The target is the ribosomal silencing factor RsfS from Bacteroidota.

Target sequence: MAKKRKGASAEKLSDVIVKGMQEKKATDIVIMDLRKIKNAVADFFVICSGNSDKQLDAISDSVDAEVFKTLKENPWHTEGKNNKEWMLLDYIDVVVHIFRKDRREFYALERLWGDADITEIEDGK

Starting minibinder: SPEEEEKIFNEVKEMLFNRFVRLARYKFGGKVTEEQVEKLRKEVDEADDVGEVFDAWKDFRDSIQ

Backbone model:
Amino acid sequence: MAKKRKGASAEKLSDVIVKGMQEKKATDIVIMDLRKIKNAVADFFVICSGNSDKQLDAISDSVDAEVFKTLKENPWHTEGKNNKEWMLLDYIDVVVHIFRKDRREFYALERLWGDADITEIEDGK
Amino acid sequence: SPEEEEKIFNEVKEMLFNRFVRLARYKFGGKVTEEQVEKLRKEVDEADDVGEVFDAWKDFRDSIQ
């Protein structure tokens, strides 16, 4: 049984995350709705790409800052700062995945769950 | 290089393993046994790609309750 999310909905959190990603020019932004997947690791994945170690850090910092500014939430955990190819900001029912672009296809995370509903976000306004 | 790629994949495995255990303990508390965590560790360590890592999660999650 999933615990009710405190504060803003997971959908709203996902939208704010996307704003943080766009602020730092993240590309290939995708929202995966996993709620139909039994025993999924989260309700939503929000996934994007960056071109360099420095941009991955900037995107991560921007998402963290945007979510806190707008919703007063911090990540439960942040992972992956050492490897700079796949970073994770964990908001429990929403998980942010920031990939180096050249590794995004290798991991193919968004293809692991065929039943997930996928929304592709157009680059910038 | 192949050695650098393996090192990075092992870091990814560790990242995902830690998240799986953290999430399971958050949701299920004391119902998560050390035996289950040990089995998950072994399956993640043996995984050759991310798909197999998430297969290990599925086995682990199904073993709880």

All structures and binding effects described here were predicted by computer, and none was measured in an experiment.

## Variant 1: Arg41→Gln

Arg41, on the binder's second helix, had no lasting contact with the target. Replacing it with glutamine left predicted binding essentially unchanged, and the starting design was retained. Gln41 also stayed clear of the target, which probably explains why the lost charge mattered so little.

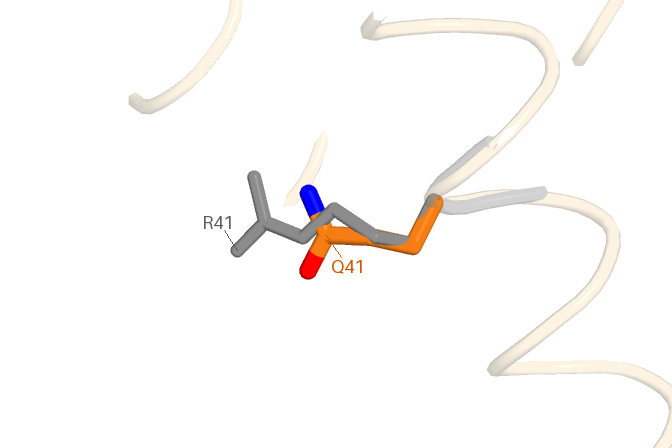
Arg41→Gln, with the old side chain gray and the new one orange; target residues, blue in the close-ups, are too distant to appear here. Throughout, dashed lines are the polar contacts of just the one model drawn; the text follows the consensus of the predictions, so the two can differ.

## Variant 2: Arg22→Glu/Leu23→Pro/Gly51→Ile

On binder helix 1, Arg22 lay against target Trp76 and His77, hydrogen-bonded to His77 and formed salt bridges with Glu79 and Asp90. Binder Leu23 touched target Val41, while Gly51 on helix 3 grazed target Leu112.

The predicted effect was strongly negative, and the mutations were dropped. No reliable binding arrangement emerged. Glutamate would be expected to repel the target's acidic pair and proline to disrupt the helix, but the individual effects were not separated.

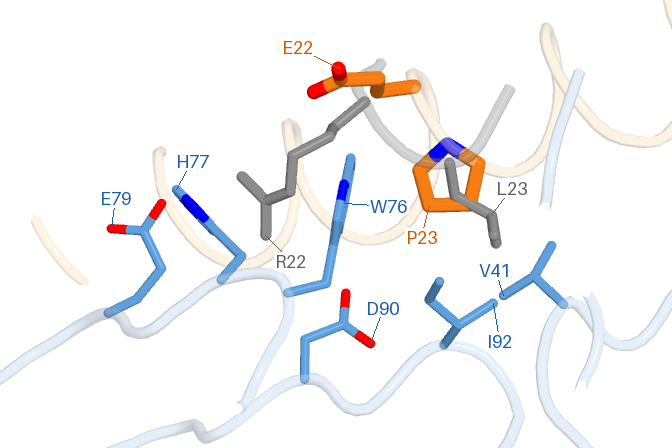
Arg22→Glu/Leu23→Pro, with target Val41, Trp76, His77, Glu79, Asp90 and Ile92.

## Variant 3: Phe20→Arg/Arg22→Lys/Tyr26→Lys

Flanking Arg22 and its polar network on helix 1, binder Phe20 rested on target Val41, and Tyr26 on target Trp76 and Ile92. This variant was predicted to bind far more weakly and was discarded. It could not be placed on the target with confidence. Trading aromatic rings for charges beside hydrophobic residues was plausibly costly, as was losing arginine's branched hydrogen-bonding group.

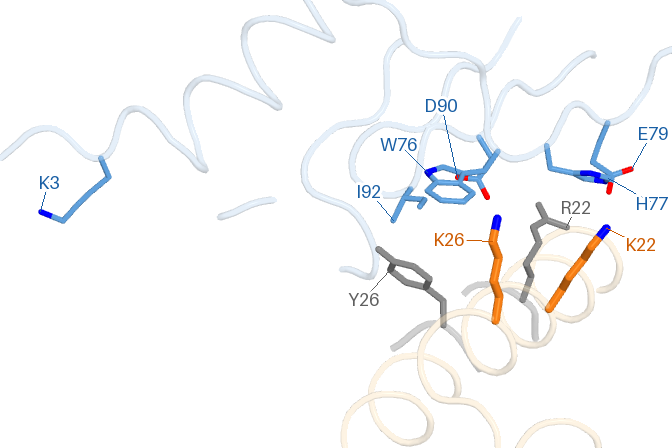
Arg22→Lys/Tyr26→Lys, with target Trp76, His77, Glu79, Asp90 and Ile92.

## Variant 4: Glu11→Gln

Glu11 on binder helix 1 sat against target Asn83. Its neutral counterpart had a negative predicted effect, so glutamate stayed. Gln11 hydrogen-bonded to target Tyr107 and the binder shifted, gaining a salt bridge from its Glu4 to target Arg103 but losing packing against target Glu85, Glu79 and Val41. The gains apparently did not cover the losses.

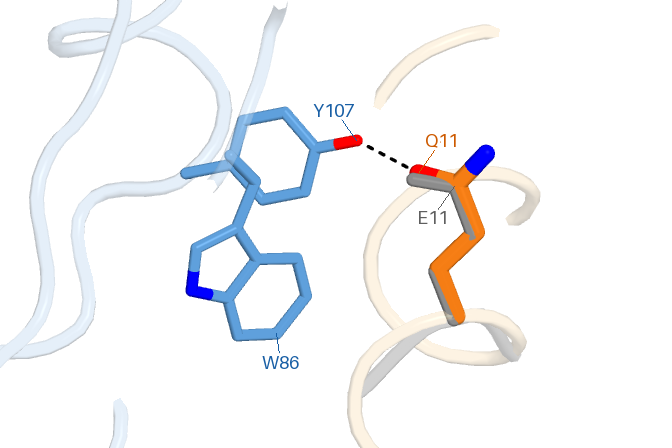
Glu11→Gln near target Trp86 and Tyr107, with the old binder overlaid on the new pose.

## Variant 5: Glu11→Met

The same glutamate beside target Asn83 was next replaced by a hydrophobic residue. The variant was predicted to bind more weakly and was not kept. Met11 settled on target Trp86, and the binder moved so that its Val12 left target Trp86 and Tyr107 for Leu112. Both replacements at position 11 found aromatic partners, suggesting that glutamate helped set the helix's placement by favoring the polar edge.

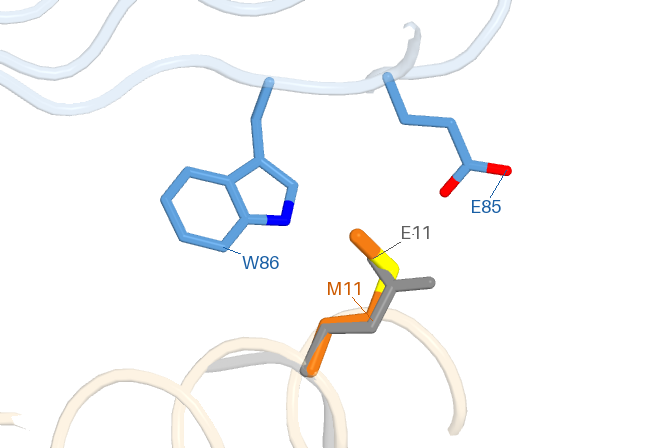
Glu11→Met near target Glu85 and Trp86, with the old binder overlaid on the new pose.

## Variant 6: Tyr26→His

Binder Tyr26 covered target Trp76 and Ile92. With histidine there, the predicted effect was neutral, and tyrosine remained. His26 kept both partners, and binder Met15 picked up target Leu88. A smaller aromatic ring seemed sufficient for this patch.

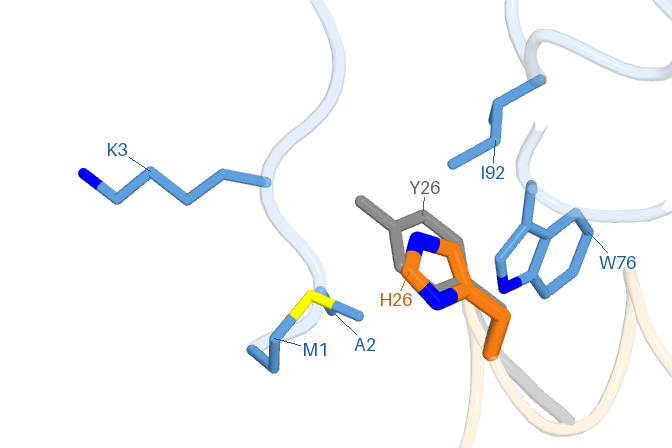
Tyr26→His, with target Met1, Ala2, Lys3, Trp76 and Ile92.

## Variant 7: Arg19→Lys

Arg19 on binder helix 1 formed a salt bridge with target Asp90 and hydrogen bonds to the target backbone at Val41 and Ile92. The lysine variant was predicted to bind more tightly and became the best design so far.

Lys19 preserved the salt bridge and the bond to Ile92, and now packed against Val41. The binder shifted, its Ile8 moving from target Glu85 to Phe106 and Tyr107, and its Glu4 pairing with target Arg103. The slimmer lysine may have fitted this partly hydrophobic site better while still supplying the charge.

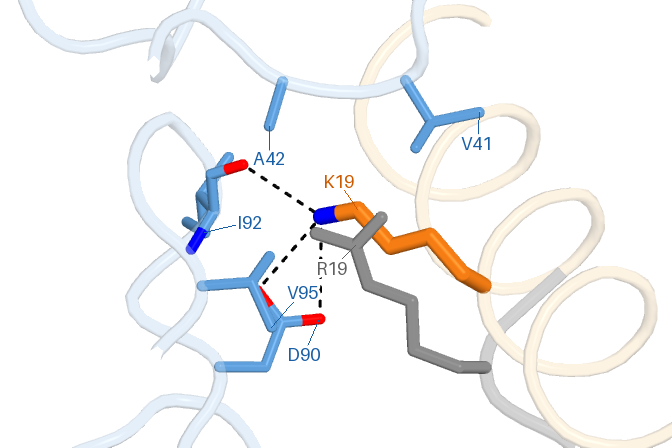
Arg19→Lys, with target Val41, Ala42, Asp90, Ile92 and Val95.

## Variant 8: Val12→Ile/Gly51→Lys/Asp62→Glu

In the Lys19 design, Val12 on helix 1 touched target Trp86, Leu109 and Leu112, while Gly51 and Asp62 on helix 3 had no stable partners. The predicted effect was strongly positive, and all three mutations were carried forward.

Ile12 lay against target Trp86 and Tyr107, Lys51 reached target Leu112, and Glu62 brushed target Asn39. The binder moved again, restoring the contacts of its Ile8, Glu11 and Met15 with target Glu85, Asn83 and Glu79, respectively. Isoleucine's extra carbon and lysine's long aliphatic stem may have filled out the hydrophobic interface, although no mutation was tested alone.

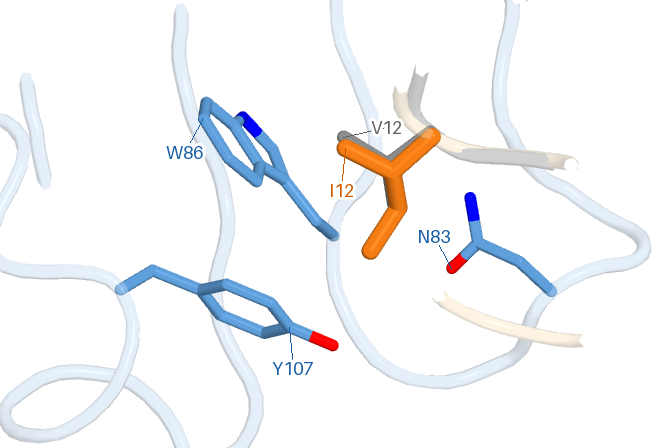
Val12→Ile near target Asn83, Trp86 and Tyr107, with the old binder overlaid on the new pose.

## Variant 9: Ile12→Tyr/Leu23→Trp/Arg61→Tyr

Binder Ile12 contacted target Trp86 and Tyr107, Leu23 met target Val41, and Arg61 on helix 3 hydrogen-bonded to target Asn39. With aromatics at all three sites, predicted binding was far weaker, and the set was rejected.

Tyr12 added target His97 and Phe99, while Trp23 and Tyr61 bonded to the target backbone at Ala40 and Lys38, respectively. However, binder Leu16 and Val50 both lost target Trp86. The bulky rings may have won their contacts at the expense of existing close packing.

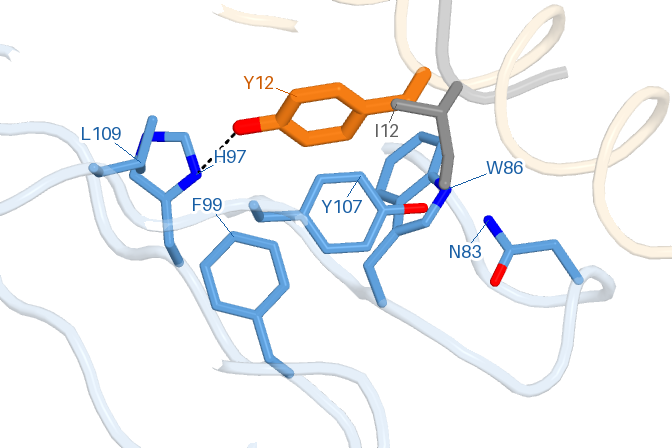
Ile12→Tyr, with target Trp86, His97, Phe99 and Tyr107.

## Variant 10: Phe9→Tyr/Leu16→Phe/Glu62→Gln

Leu16 on binder helix 1 rested on target Trp86, whereas Phe9 and Glu62 only skimmed target Tyr107 and Asn39, respectively. The combination had a negative predicted effect and was set aside. Tyr9 had no steady partner, Gln62 remained marginal, and Phe16 extended from target Trp86 to Leu88 and His97. Crowding by the larger ring is possible, but the contacts offered no clear explanation.

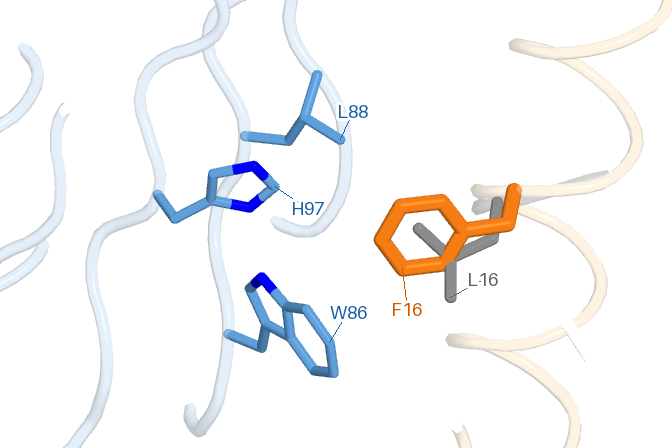
Leu16→Phe, with target Trp86, Leu88 and His97.

## Variant 11: Lys58→Asn

Lys58 on binder helix 3 made no persistent target contact. The asparagine variant was predicted to bind much more weakly, so lysine stayed. Asn58 scarcely reached target Asn39, yet helix 1 traded contacts with target Glu85, Asn83 and Glu79 for others with Arg103, Phe106 and Tyr107. The local contacts do not explain so large a loss, though asparagine's low helix propensity might have contributed.

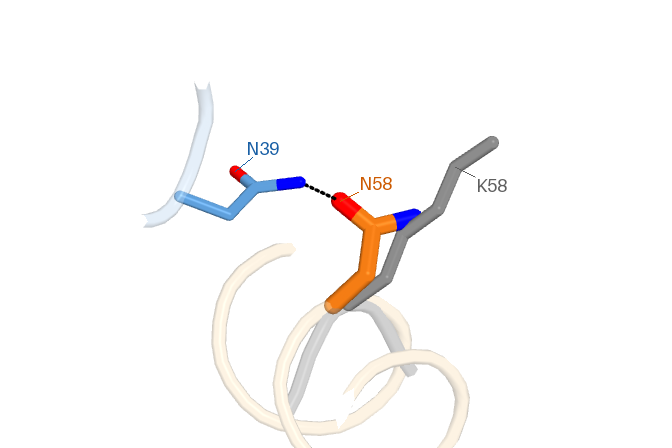
Lys58→Asn near target Asn39, with the old binder overlaid on the new pose.

## Variant 12: Arg22→Leu/Val50→Leu

Binder Arg22 still engaged target Trp76, His77, Glu79 and Asp90, and Val50 on helix 3 touched target Trp86 and Tyr107. The predicted effect was large and negative, and neither mutation was adopted. Leu22 retained only Trp76, while Leu50 added target Leu109 and Leu112. Losing the salt bridges and hydrogen bond is a likely cause, although extra bulk at position 50 could also have hurt.

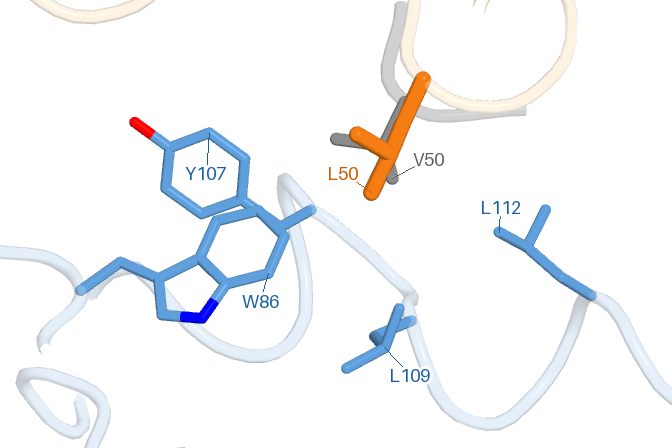
Val50→Leu, with target Trp86, Tyr107, Leu109 and Leu112.

## Variant 13: Glu11→Gln/Lys51→Asn

Binder Glu11 lay beside target Asn83, and Lys51 against target Leu112. Changing both gave far weaker predicted binding, leaving the best design so far in place. Asn51 lost touch with the target, while Gln11 again hydrogen-bonded to target Tyr107 in a shifted pose. Glutamine had already been unfavorable in the starting design, and the missing Leu112 contact may have compounded that.

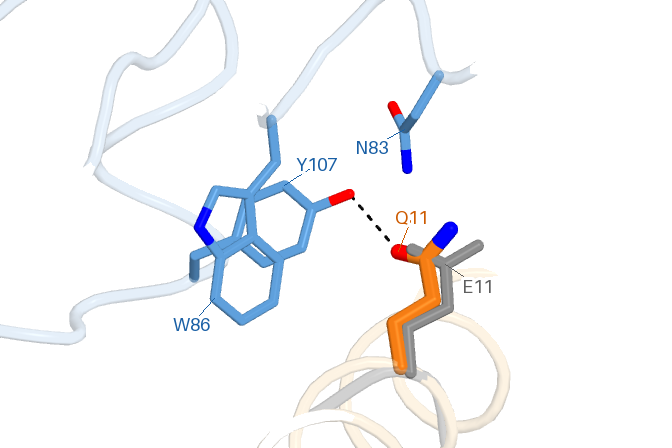
Glu11→Gln near target Asn83, Trp86 and Tyr107, with the old binder overlaid on the new pose.

## Variant 14: Met15→Asn

Met15, midway along binder helix 1, spanned target Glu79, Trp86 and Leu88. This single mutation had a strongly negative predicted effect and was dropped. Asn15 reached only Glu79, and binder Leu16 also lost target Trp86. A short polar side chain probably could not cover the hydrophobic surface that methionine had buried.

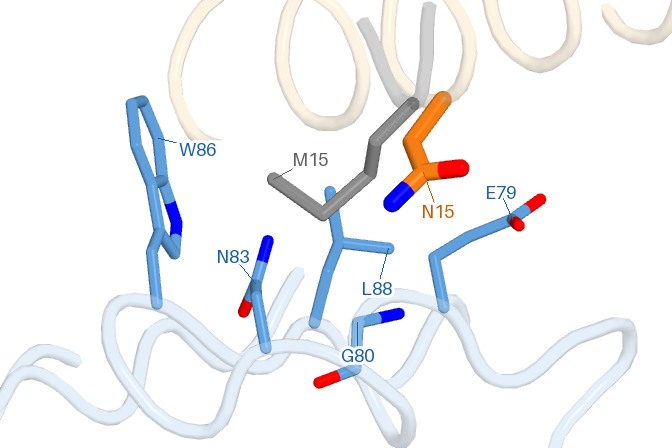
Met15→Asn, with target Glu79, Gly80, Asn83, Trp86 and Leu88.

## Variant 15: Ile8→Val

Ile8, early in binder helix 1, leaned on target Glu85. Shortening it made no appreciable difference to predicted binding, and the design kept isoleucine. Val8 made the same contact, so the extra carbon appeared dispensable.

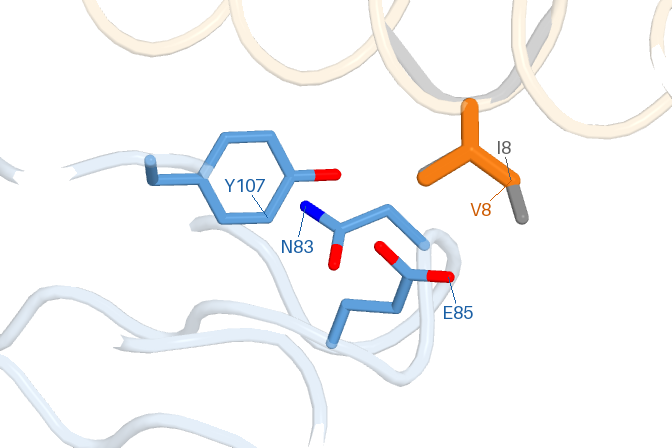
Ile8→Val, with target Asn83, Glu85 and Tyr107.

## Variant 16: Ile8→Val/Leu23→Gly

The same shortening beside target Glu85 was paired with removal of the binder's Leu23 side chain, which touched target Val41. The pair was predicted to bind more tightly and became the best design so far.

Val8 kept its partner, Gly23 lightly touched target Trp76, and binder Tyr26 gained target Lys4. Because Ile8→Val alone had been neutral, the gain pointed to Leu23→Gly, at least alongside Val8. Glycine usually destabilizes a helix, but removing bulk here may have let neighboring residues settle against the target.

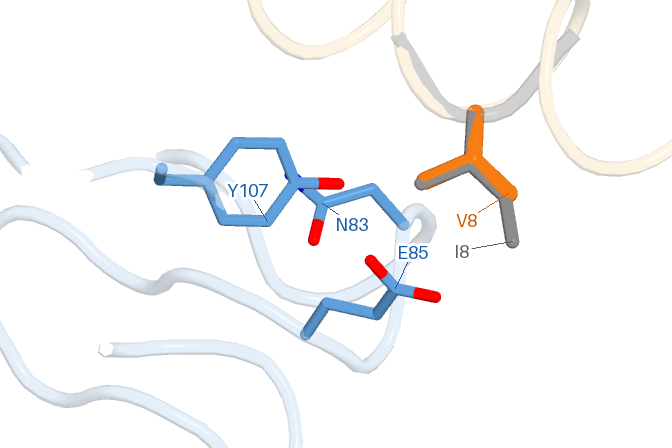
Ile8→Val in the double mutant, with target Asn83, Glu85 and Tyr107.

## Variant 17: Met15→Tyr/Tyr26→Glu/Arg61→Leu

Binder Met15 covered target Glu79, Trp86 and Leu88; Tyr26 touched target Lys3, Lys4, Trp76 and Ile92; and Arg61 hydrogen-bonded to target Asn39. The predicted effect of replacing them was sharply negative, and the variant was discarded.

In a shifted pose, Tyr15 bonded to target Asp90 but missed Trp86. Glu26 merely grazed the target's N-terminus, and Leu61 touched Asn39 without a hydrogen bond. Reduced packing on target Trp76 and Trp86 plausibly contributed, though no single mutation can be blamed.

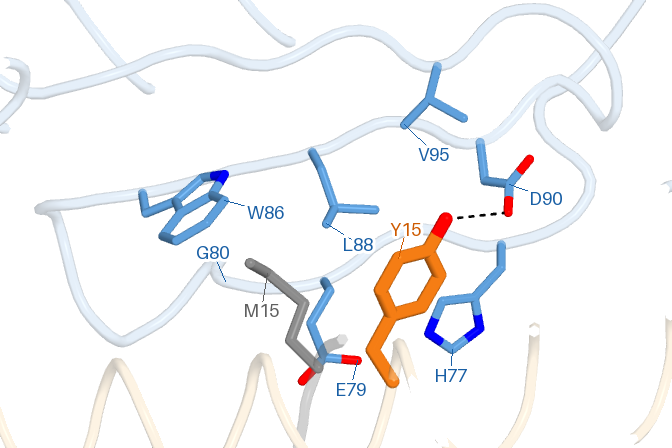
Met15→Tyr, with target His77, Glu79, Trp86, Leu88 and Asp90.

## Variant 18: Met15→Asn

Binder Met15, still against target Glu79, Trp86 and Leu88, was now changed to asparagine in the design carrying Val8 and Gly23. The variant was predicted to bind far more weakly, and methionine was retained. Asn15 made only glancing contact with target Trp86 and Tyr107, and binder Arg22 lost its hydrogen bond to target His77. A large loss in both backgrounds supported a need for hydrophobic reach here.

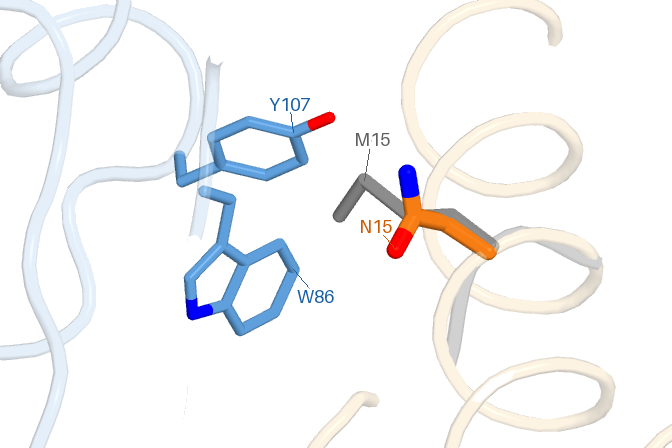
Met15→Asn near target Trp86 and Tyr107, with the old binder overlaid on the new pose.

## The final design

The best design overall was variant 16, which carried Ile8→Val/Val12→Ile/Arg19→Lys/Leu23→Gly/Gly51→Lys/Asp62→Glu. It was predicted to bind far more tightly than the starting design, with a confidently modelled interface.

Final sequence: SPEEEEKVFNEIKEMLFNKFVRGARYKFGGKVTEEQVEKLRKEVDEADDVKEVFDAWKDFRESIQ

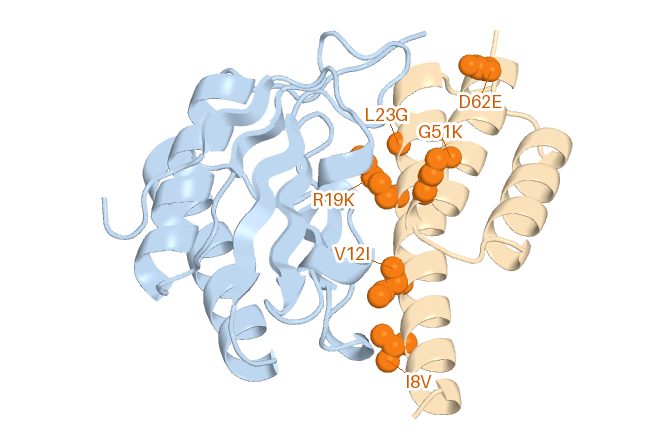
The final complex, with the target pale blue, the binder pale orange and the side chains that differ from the start as orange spheres.

## What RsfS wants from a binder

The predictions favored moderately sized hydrophobic side chains around target Trp86, supplied by binder Ile12, Met15, Leu16 and Val50. The evidence was clearest for the long, flexible Met15. Nearby, binder Lys51 lay on target Leu112, and Phe54 covered target Leu109, Leu112 and Trp113. Binder Phe20, Trp57 and Arg61 held the target loop from Asn39 to Val41. Phe54 and Trp57 were never varied, so their importance rests on modelled contacts alone.

Opposite target Glu79 and Asp90, the favored designs carried positive charge, with lysine at binder position 19 and arginine at 22. They also had glutamate at 11 and glycine at 23. At 26, either tyrosine or histidine served against target Trp76 and Ile92.

The predictions argued against a short polar residue at binder position 15, glutamine or methionine at 11, and asparagine at 58, even though Lys58 had no steady target contact. Combinations that removed Arg22 or enlarged the final design's residues around target Trp86 also fared poorly. New contacts alone were an unreliable guide, and the predictions favored keeping the Trp86 packing and the neighboring salt bridges intact together.